The target was a DUF493 domain-containing protein from Cytophagales.

Target sequence: MAERENRYASFREKLEIEYTWPSAYTFKFIVPQGNEEKVRELFPESEVLEKKSSKGNYTSLTARVMAESSDAIIEVYVRAQHIEGLIAL

Starting minibinder sequence: MSEEELVERLFRRFIREFRREFEEMLEILKLYDPSSPDYQRYKTVFFTVFEKKLIKLARKKPKNPAEAIPIIKRLKEDLKELIDFILEELRR

Folding the sequences together gives this model.
């Protein structure tokens, strides 16, 4: 099997350079109105702060978590990609 | 289907189809100082690239090109709202 390009491989390397685990990490996601609960489900034990766009069609959700590893962070992004209309910041 | 429903559906399809490219261009934009001329140039390129993709997608659905005009106007407004919001949230 040929090794494939993987954005998460580069992202993991960047995380390992920038962080020593465990460390606080901030997720910020933008979703269309109506998908906020799906984002909250990614963070059942954390406070999720919300802000709406000027016309209210989008919501920004910010969650600060104590991350145990780069893989824990990546798993959240992987799960987030299943949420329709989500853009990771 | 109403014009509003078509606009909503087309914008959701646009984001679904181009999410990865959109996020990759955002990662590049993050590398620039927001006060620099290079940031402003890249931001303009970013908006223009996705505006063109959005228009192309919108023209495929209405059978009558004249029906696409108000839909494209609404889609451009939605794109601007999204991009402006993203840029605001990146600075927080």
């Amino acid at each position: 099997m040929a090794e494939r390009e993987n954005r998460y491989a580069s992202f993991r390397e960047k995380l390992e350079i920038e962080y020593t685990w465990p460390s606080a990490y901030t997720f910020k996601f933008i979703v269309p109105q109506g998908n906020e609960e799906k984002v909250r489900e990614l963070f059942p034990e954390s406070e999720v702060l919300e802000k709406k766009s000027s016309k209210g069609n989008y919501t920004s959700l910010t969650a600060r978590v104590m991350a145990e590893s780069s893989d824990a962070i990546i798993e959240v992004y992987v799960r987030a990609q299943h949420i329709e209309g989500l853009i990771a910041l | 289907m109403s014009e509003e429903e078509l606009v909503e559906r087309l914008f959701r399809r646009f984001i679904r189809e181009f999410r990865r490219e959109f996020e990759e261009m955002l990662e590049i934009l993050k590398l620039y100082d927001p006060s620099s001329p290079d940031y402003q140039r890249y931001k303009t390129v970013f908006f223009t690239v996705f505006e063109k993709k959005l228009i192309k997608l919108a023209r495929k659905k209405p059978k009558n090109p004249a029906e696409a005009i108000p839909i494209i106007k609404r889609l451009k407004e939605d794109l601007k709202e999204l991009i402006d919001f993203i840029l605001e949230e990146l600075r927080r």

All structures and binding effects described here were computed, and none has been tested experimentally.

## Variant 1

R19->F/F85->N changed two helices. In helix 1, R19 had hydrogen-bonded to the target backbone at Q81, I83 and L86; in helix 3, F85 had covered target strand residues I30, K51–S53 and Y58–S60. The pair was predicted to be strongly affinity-reducing. The pose shifted, F19 rested on target I87, and N85 only grazed target K51. Phenylalanine cannot supply arginine's hydrogen bonds, and asparagine offers little nonpolar surface, so both swaps may have contributed.

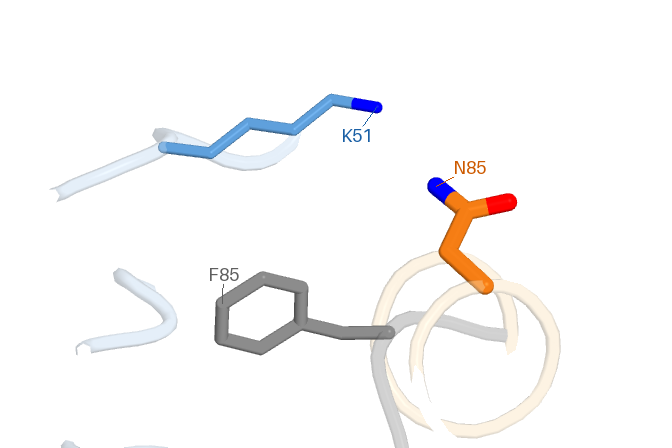
F85->N near target K51, with the old binder overlaid on the new pose (old side chain gray, new orange, target blue). Only one of the repeated predictions is pictured each time, with dashes for its possible hydrogen bonds; the description keeps to bonds found in a majority of the models.

## Variant 2

E77->Y/I86->Y altered helix 3, where E77 had brushed target K55 and I86 had contacted target I30, I87 and L89. The modelled binding outlook was strongly negative. Y77 hydrogen-bonded to target K55, while Y86 kept the hydrophobic contacts and bonded to the target A88 backbone. Binder F85 lost target K51, but the contacts did not readily explain so large a decline.

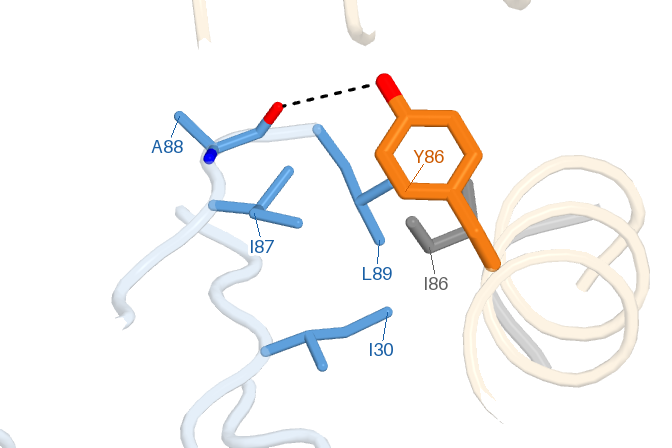
I86->Y with target I30, I87, A88 and L89.

## Variant 3

E23->N/I86->L replaced a helix 1 glutamate bonded to the target A88 backbone, along with the same isoleucine. For predicted binding, the pair was detrimental. L86 kept isoleucine's partners, but the shorter N23 merely skimmed target I87, and binder R19 lost bonds to target Q81 and I83. This suggested that the cost lay along helix 1.

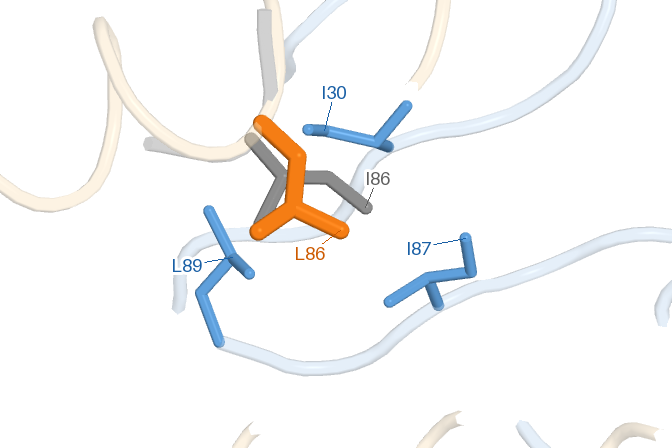
I86->L with target I30, I87 and L89.

## Variant 4

I69->K/I86->L paired that leucine swap with one at a helix 3 position lacking steady target contact. Together they improved predicted binding, and this became the working design. K69 made no steady contact, and L86 touched target I30 and I87 but not L89. Binder I15, E23 and L26 gained packing on target I87, A88 and L89, respectively, so helix 1 may have seated better. Neither swap could be credited alone.

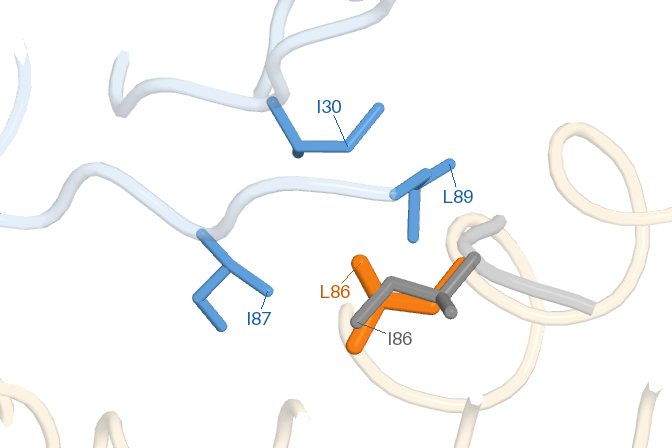
I86->L beside target I30, I87 and L89.

## Variant 5

D78->N/R92->Q removed two charges: helix 3 D78 had grazed target Y58, and terminal R92 had lain near the like-charged target K28 and K51. Introducing them left predicted binding about the same, and they were not retained. Both amides made only marginal contact. Binder E89 gained a salt bridge to target K28 while binder E23 lost target A88, changes that may have cancelled.

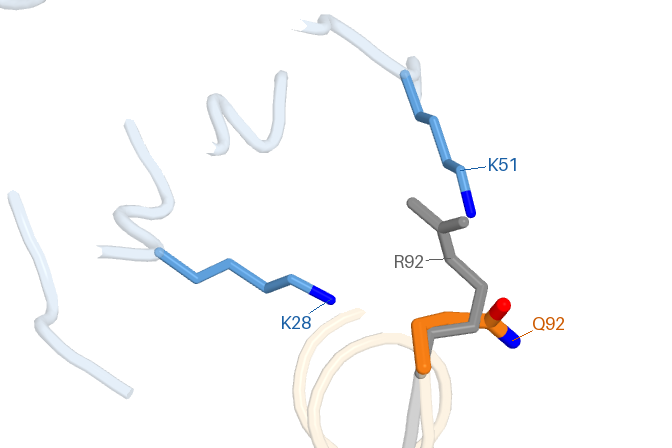
R92->Q with target K28 and K51.

## Variant 6

E23->M/E89->D changed the partner of target A88 and a helix 3 glutamate that had salt-bridged target K51, hydrogen-bonded to target K28 and S60, and touched target I30. With these swaps, the binder appeared in the model to bind far less tightly. D89 kept the hydrogen bonds but lost K51 and I30, probably through shorter reach. M23 lay against target I87 without bonding to A88, and binder R19 lost backbone bonds.

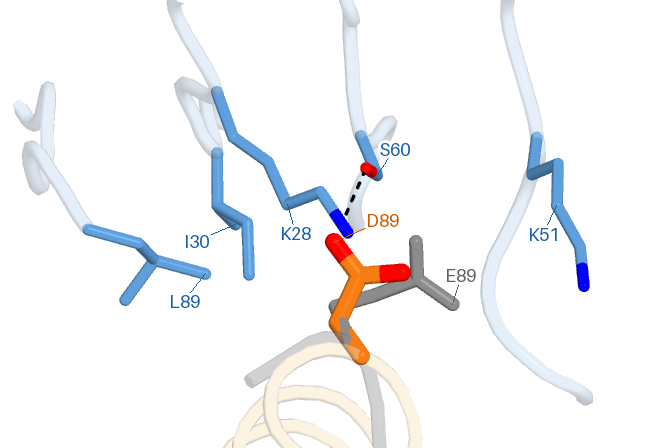
E89->D with target K28, I30, K51, S60 and L89.

## Variant 7

F22->Y/E81->N involved a helix 1 ring resting on target I87 and a helix 3 glutamate that had hydrogen-bonded to target S53 and N57. The pair was predicted to be affinity-reducing. Y22 preserved its contact, whereas N81 touched only target K55, and binder R19 again lost backbone bonds. Asparagine probably lacked the length and charge suited to this lysine-bearing target loop.

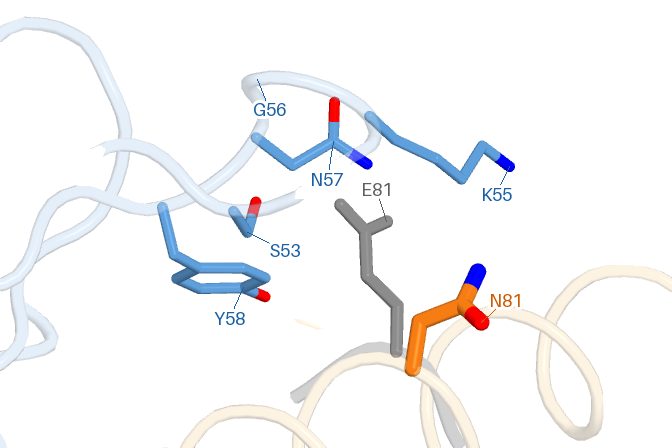
E81->N with target S53 and K55–Y58.

## Variant 8

I15->P/R19->Y targeted helix 1, where I15 had packed against target G85 and I87 and R19 had bonded to the adjoining target backbone. The computed outlook for binding was strongly negative. Neither replacement held a steady contact, and binder F22 and E23 lost theirs too. Proline may have distorted the helix, while tyrosine could not reproduce arginine's several hydrogen bonds.

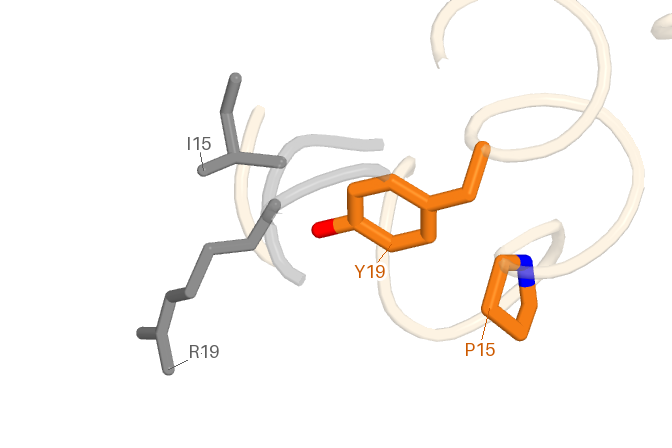
I15->P/R19->Y, with the old binder overlaid on the new pose and no target residue near enough to draw.

## Variant 9

E23->N/F85->L replaced the glutamate at target A88 and the ring spanning the target strands. As far as predicted binding went, this was highly detrimental. N23 failed to reach A88, and L85 retained target I30, S53, Y58 and S60 but lost K52 and T59. Leucine seemed too small for this broad surface, although N23 may have shared the cost.

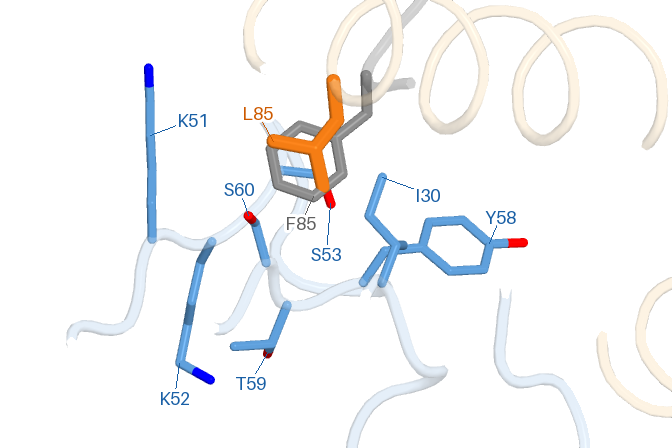
F85->L with target I30, K51–S53 and Y58–S60.

## Variant 10

E23->M/K30->V changed the A88-bonded glutamate and a helix 1 lysine that had just reached target L89. In this binder, the swaps severely impaired predicted binding. M23 settled on target I87, V30 had no steady partner, and binder I15 and R19 lost target G85 and Q81, respectively. As in variant 6, methionine accompanied a loss of R19 contacts, suggesting a disturbed helix 1 placement.

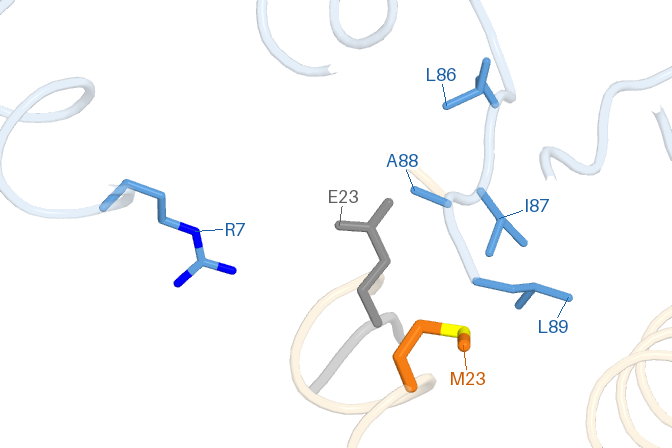
E23->M with target R7 and L86–L89.

## Variant 11

E81->L/F85->N altered neighbouring turns of helix 3, which had bonded to target S53 and N57 and covered the adjacent strands. Introducing the pair sharply lowered predicted binding. No reliable pose emerged, so new contacts could not be assigned. A polar anchor had become nonpolar and a nonpolar anchor polar, plausibly mismatching both sites.

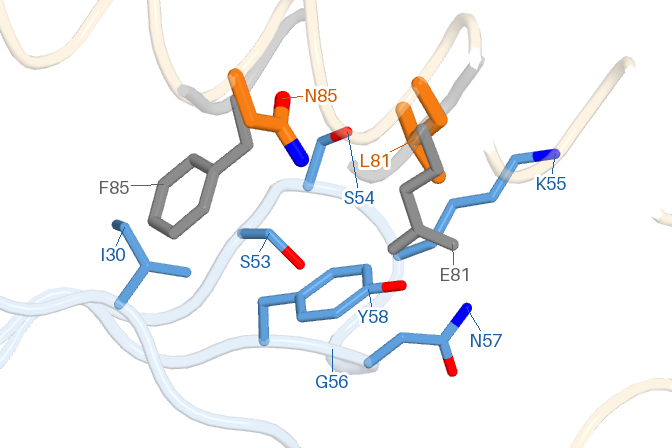
E81->L/F85->N with target I30 and S53–Y58.

## Variant 12

E81->R/F85->L changed the same loop-binding glutamate and strand-covering ring. The modelled binder appeared to bind much less tightly. R81 only brushed target K55, and L85 retained just target S53 and Y58. A positive charge beside K55 was probably unfavourable, compounding the reduced packing.

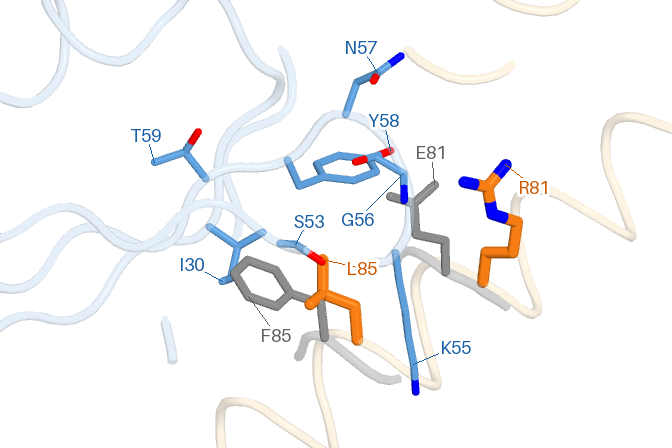
E81->R/F85->L with target I30, S53 and K55–T59.

## Variant 13

E23->I/F85->S replaced the residues contacting target A88 and the strand surface around target Y58. The prediction was strongly affinity-reducing. The binder had no dependable pose. Serine presumably could not replace the ring's packing, nor isoleucine the glutamate's hydrogen bond, but their effects were not separable.

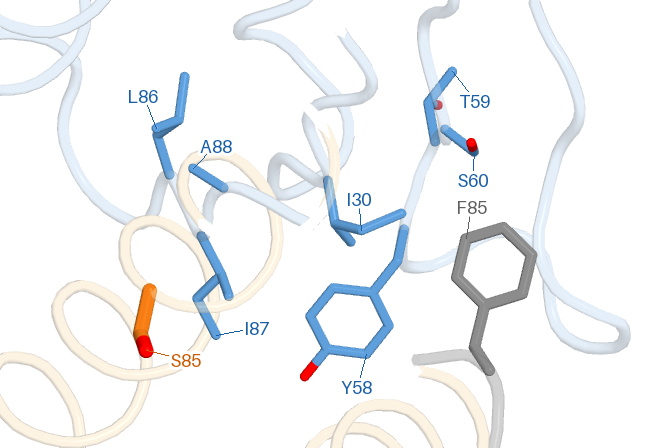
F85->S, overlaid on the earlier design's pose, with target I30, Y58–S60 and L86–A88.

## Variant 14

F11->M/L31->G changed two helix 1 residues: F11 had lightly touched target Y58, and L31 had no steady target contact. The predicted binding outlook was positive, and this became the working design. Neither replacement added contacts. However, binder R12 now packed on target P32, bonded to the target Q33 backbone and salt-bridged target E84, while binder E23 released target A88. The benefit was probably indirect and could not be assigned to either swap.

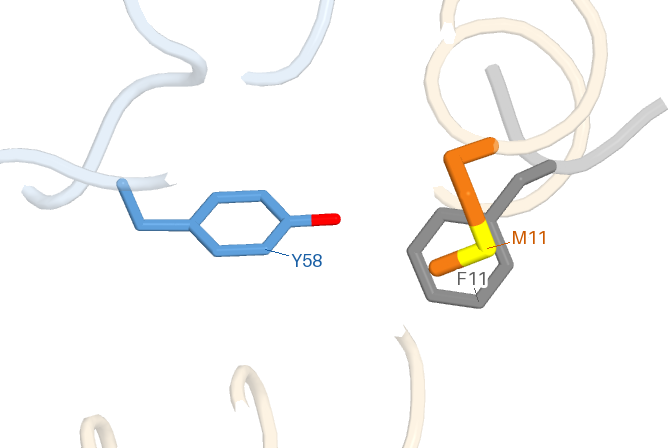
F11->M with target Y58.

## Variant 15

R12->T/L82->V shortened that arginine, which had engaged target P32, Q33 and E84, and a helix 3 leucine lying against target Y58 and I87. For predicted binding, the pair was about neutral and was not retained. T12 kept its packing without the polar bonds, and V82 kept only Y58. New packing of binder I15 on target Y58 and binder R16 on target E84 may have compensated; R12's polar bonds seemed dispensable.

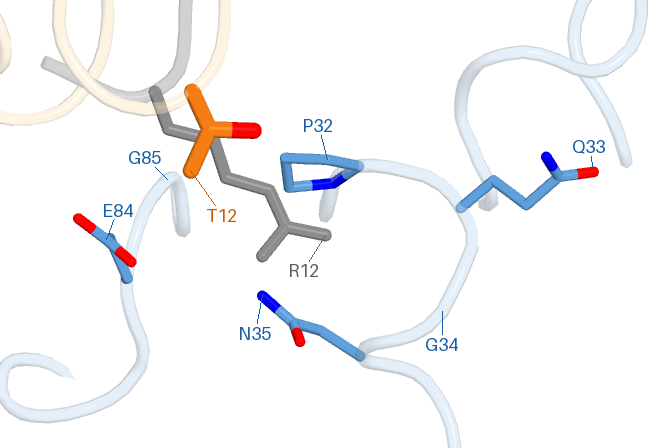
R12->T with target P32–N35, E84 and G85.

## Variant 16

L26->F/L82->I replaced a helix 1 leucine touching target L89 and the leucine contacting target Y58 and I87. When introduced, the swaps impaired predicted binding. F26 added target I87, I82 lost it, and binder R19 lost contacts with target Q81. Since V82 had also lost I87 without an overall penalty, the bulkier F26 may have displaced helix 1.

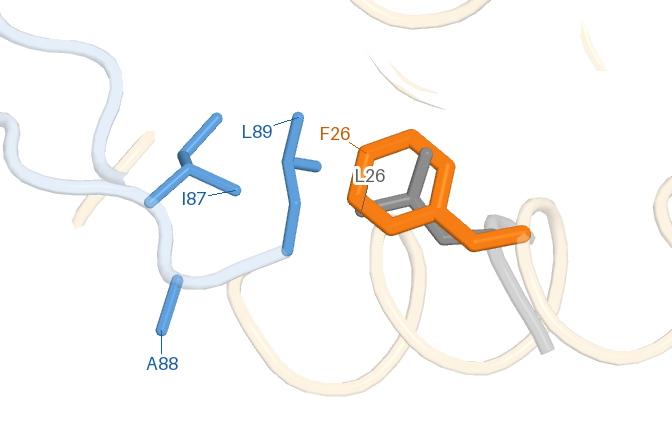
L26->F with target I87, A88 and L89.

## Variant 17

L82->W/F85->D changed that same helix 3 leucine and the ring lying across the target strands. Introducing them greatly lowered predicted binding. W82 kept target Y58 and I87 and added I30, but D85 offered only a hydrogen bond to target S54, and binder R12 lost target P32 and E84. The added bulk apparently could not make up for an uncovered strand surface.

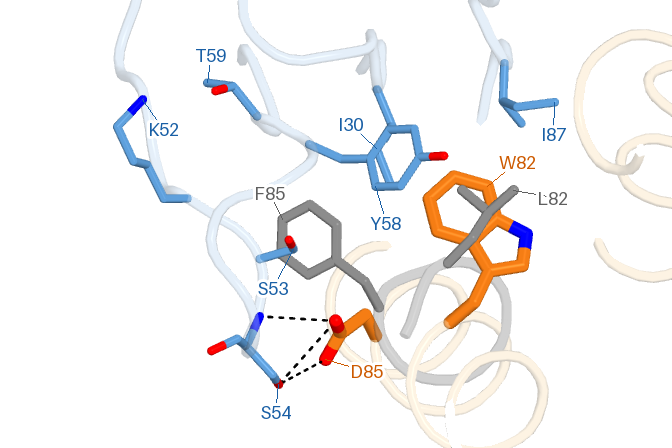
L82->W/F85->D with target I30, K52–S54, Y58, T59 and I87.

## Final design and target preferences

The best design was variant 14, carrying F11->M/L31->G/I69->K/I86->L. Its modelled interface was confident, and it was predicted to bind far better than the start.

Final sequence: MSEEELVERLMRRFIREFRREFEEMLEILKGYDPSSPDYQRYKTVFFTVFEKKLIKLARKKPKNPAEAKPIIKRLKEDLKELIDFLLEELRR

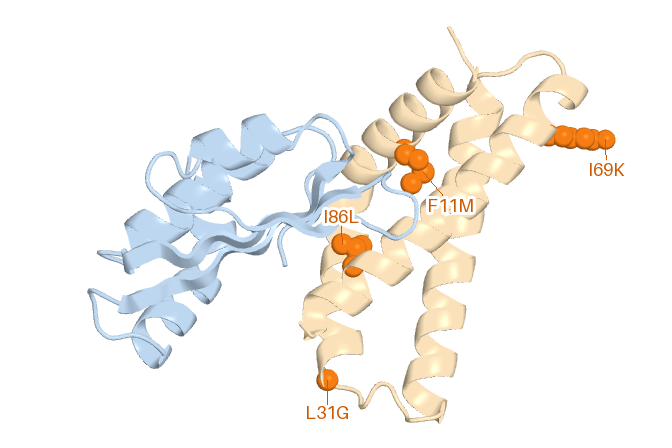
The final complex, with the target pale blue, the binder pale orange and side chains differing from the start as orange spheres.

The predictions favoured a hydrophobic centre with polar anchors around it, although paired swaps left individual contributions uncertain. On binder helix 3, they favoured a broad aromatic ring at F85 across the target strands; every variant with a smaller or polar residue there fared far worse. Aliphatic L82 and L86 suited target I30, Y58 and I87. Long acidic side chains were preferred at binder E81, for the target S53–N57 region, and binder E89, for target K51 and S60.

On binder helix 1, the predictions favoured R19 as a hydrogen-bond donor to target Q81 and the nearby backbone, with hydrophobic I15, F22 and L26 along target G85–L89. Binder E23 was best retained, even though its bond to target A88 was absent from the final model. Changes to avoid included proline within helix 1, aromatics at binder positions 19, 26 or 86, and shortening, removing or reversing the acidic anchors. Both predicted gains came from swaps that left these anchors in place and added contacts elsewhere along helix 1.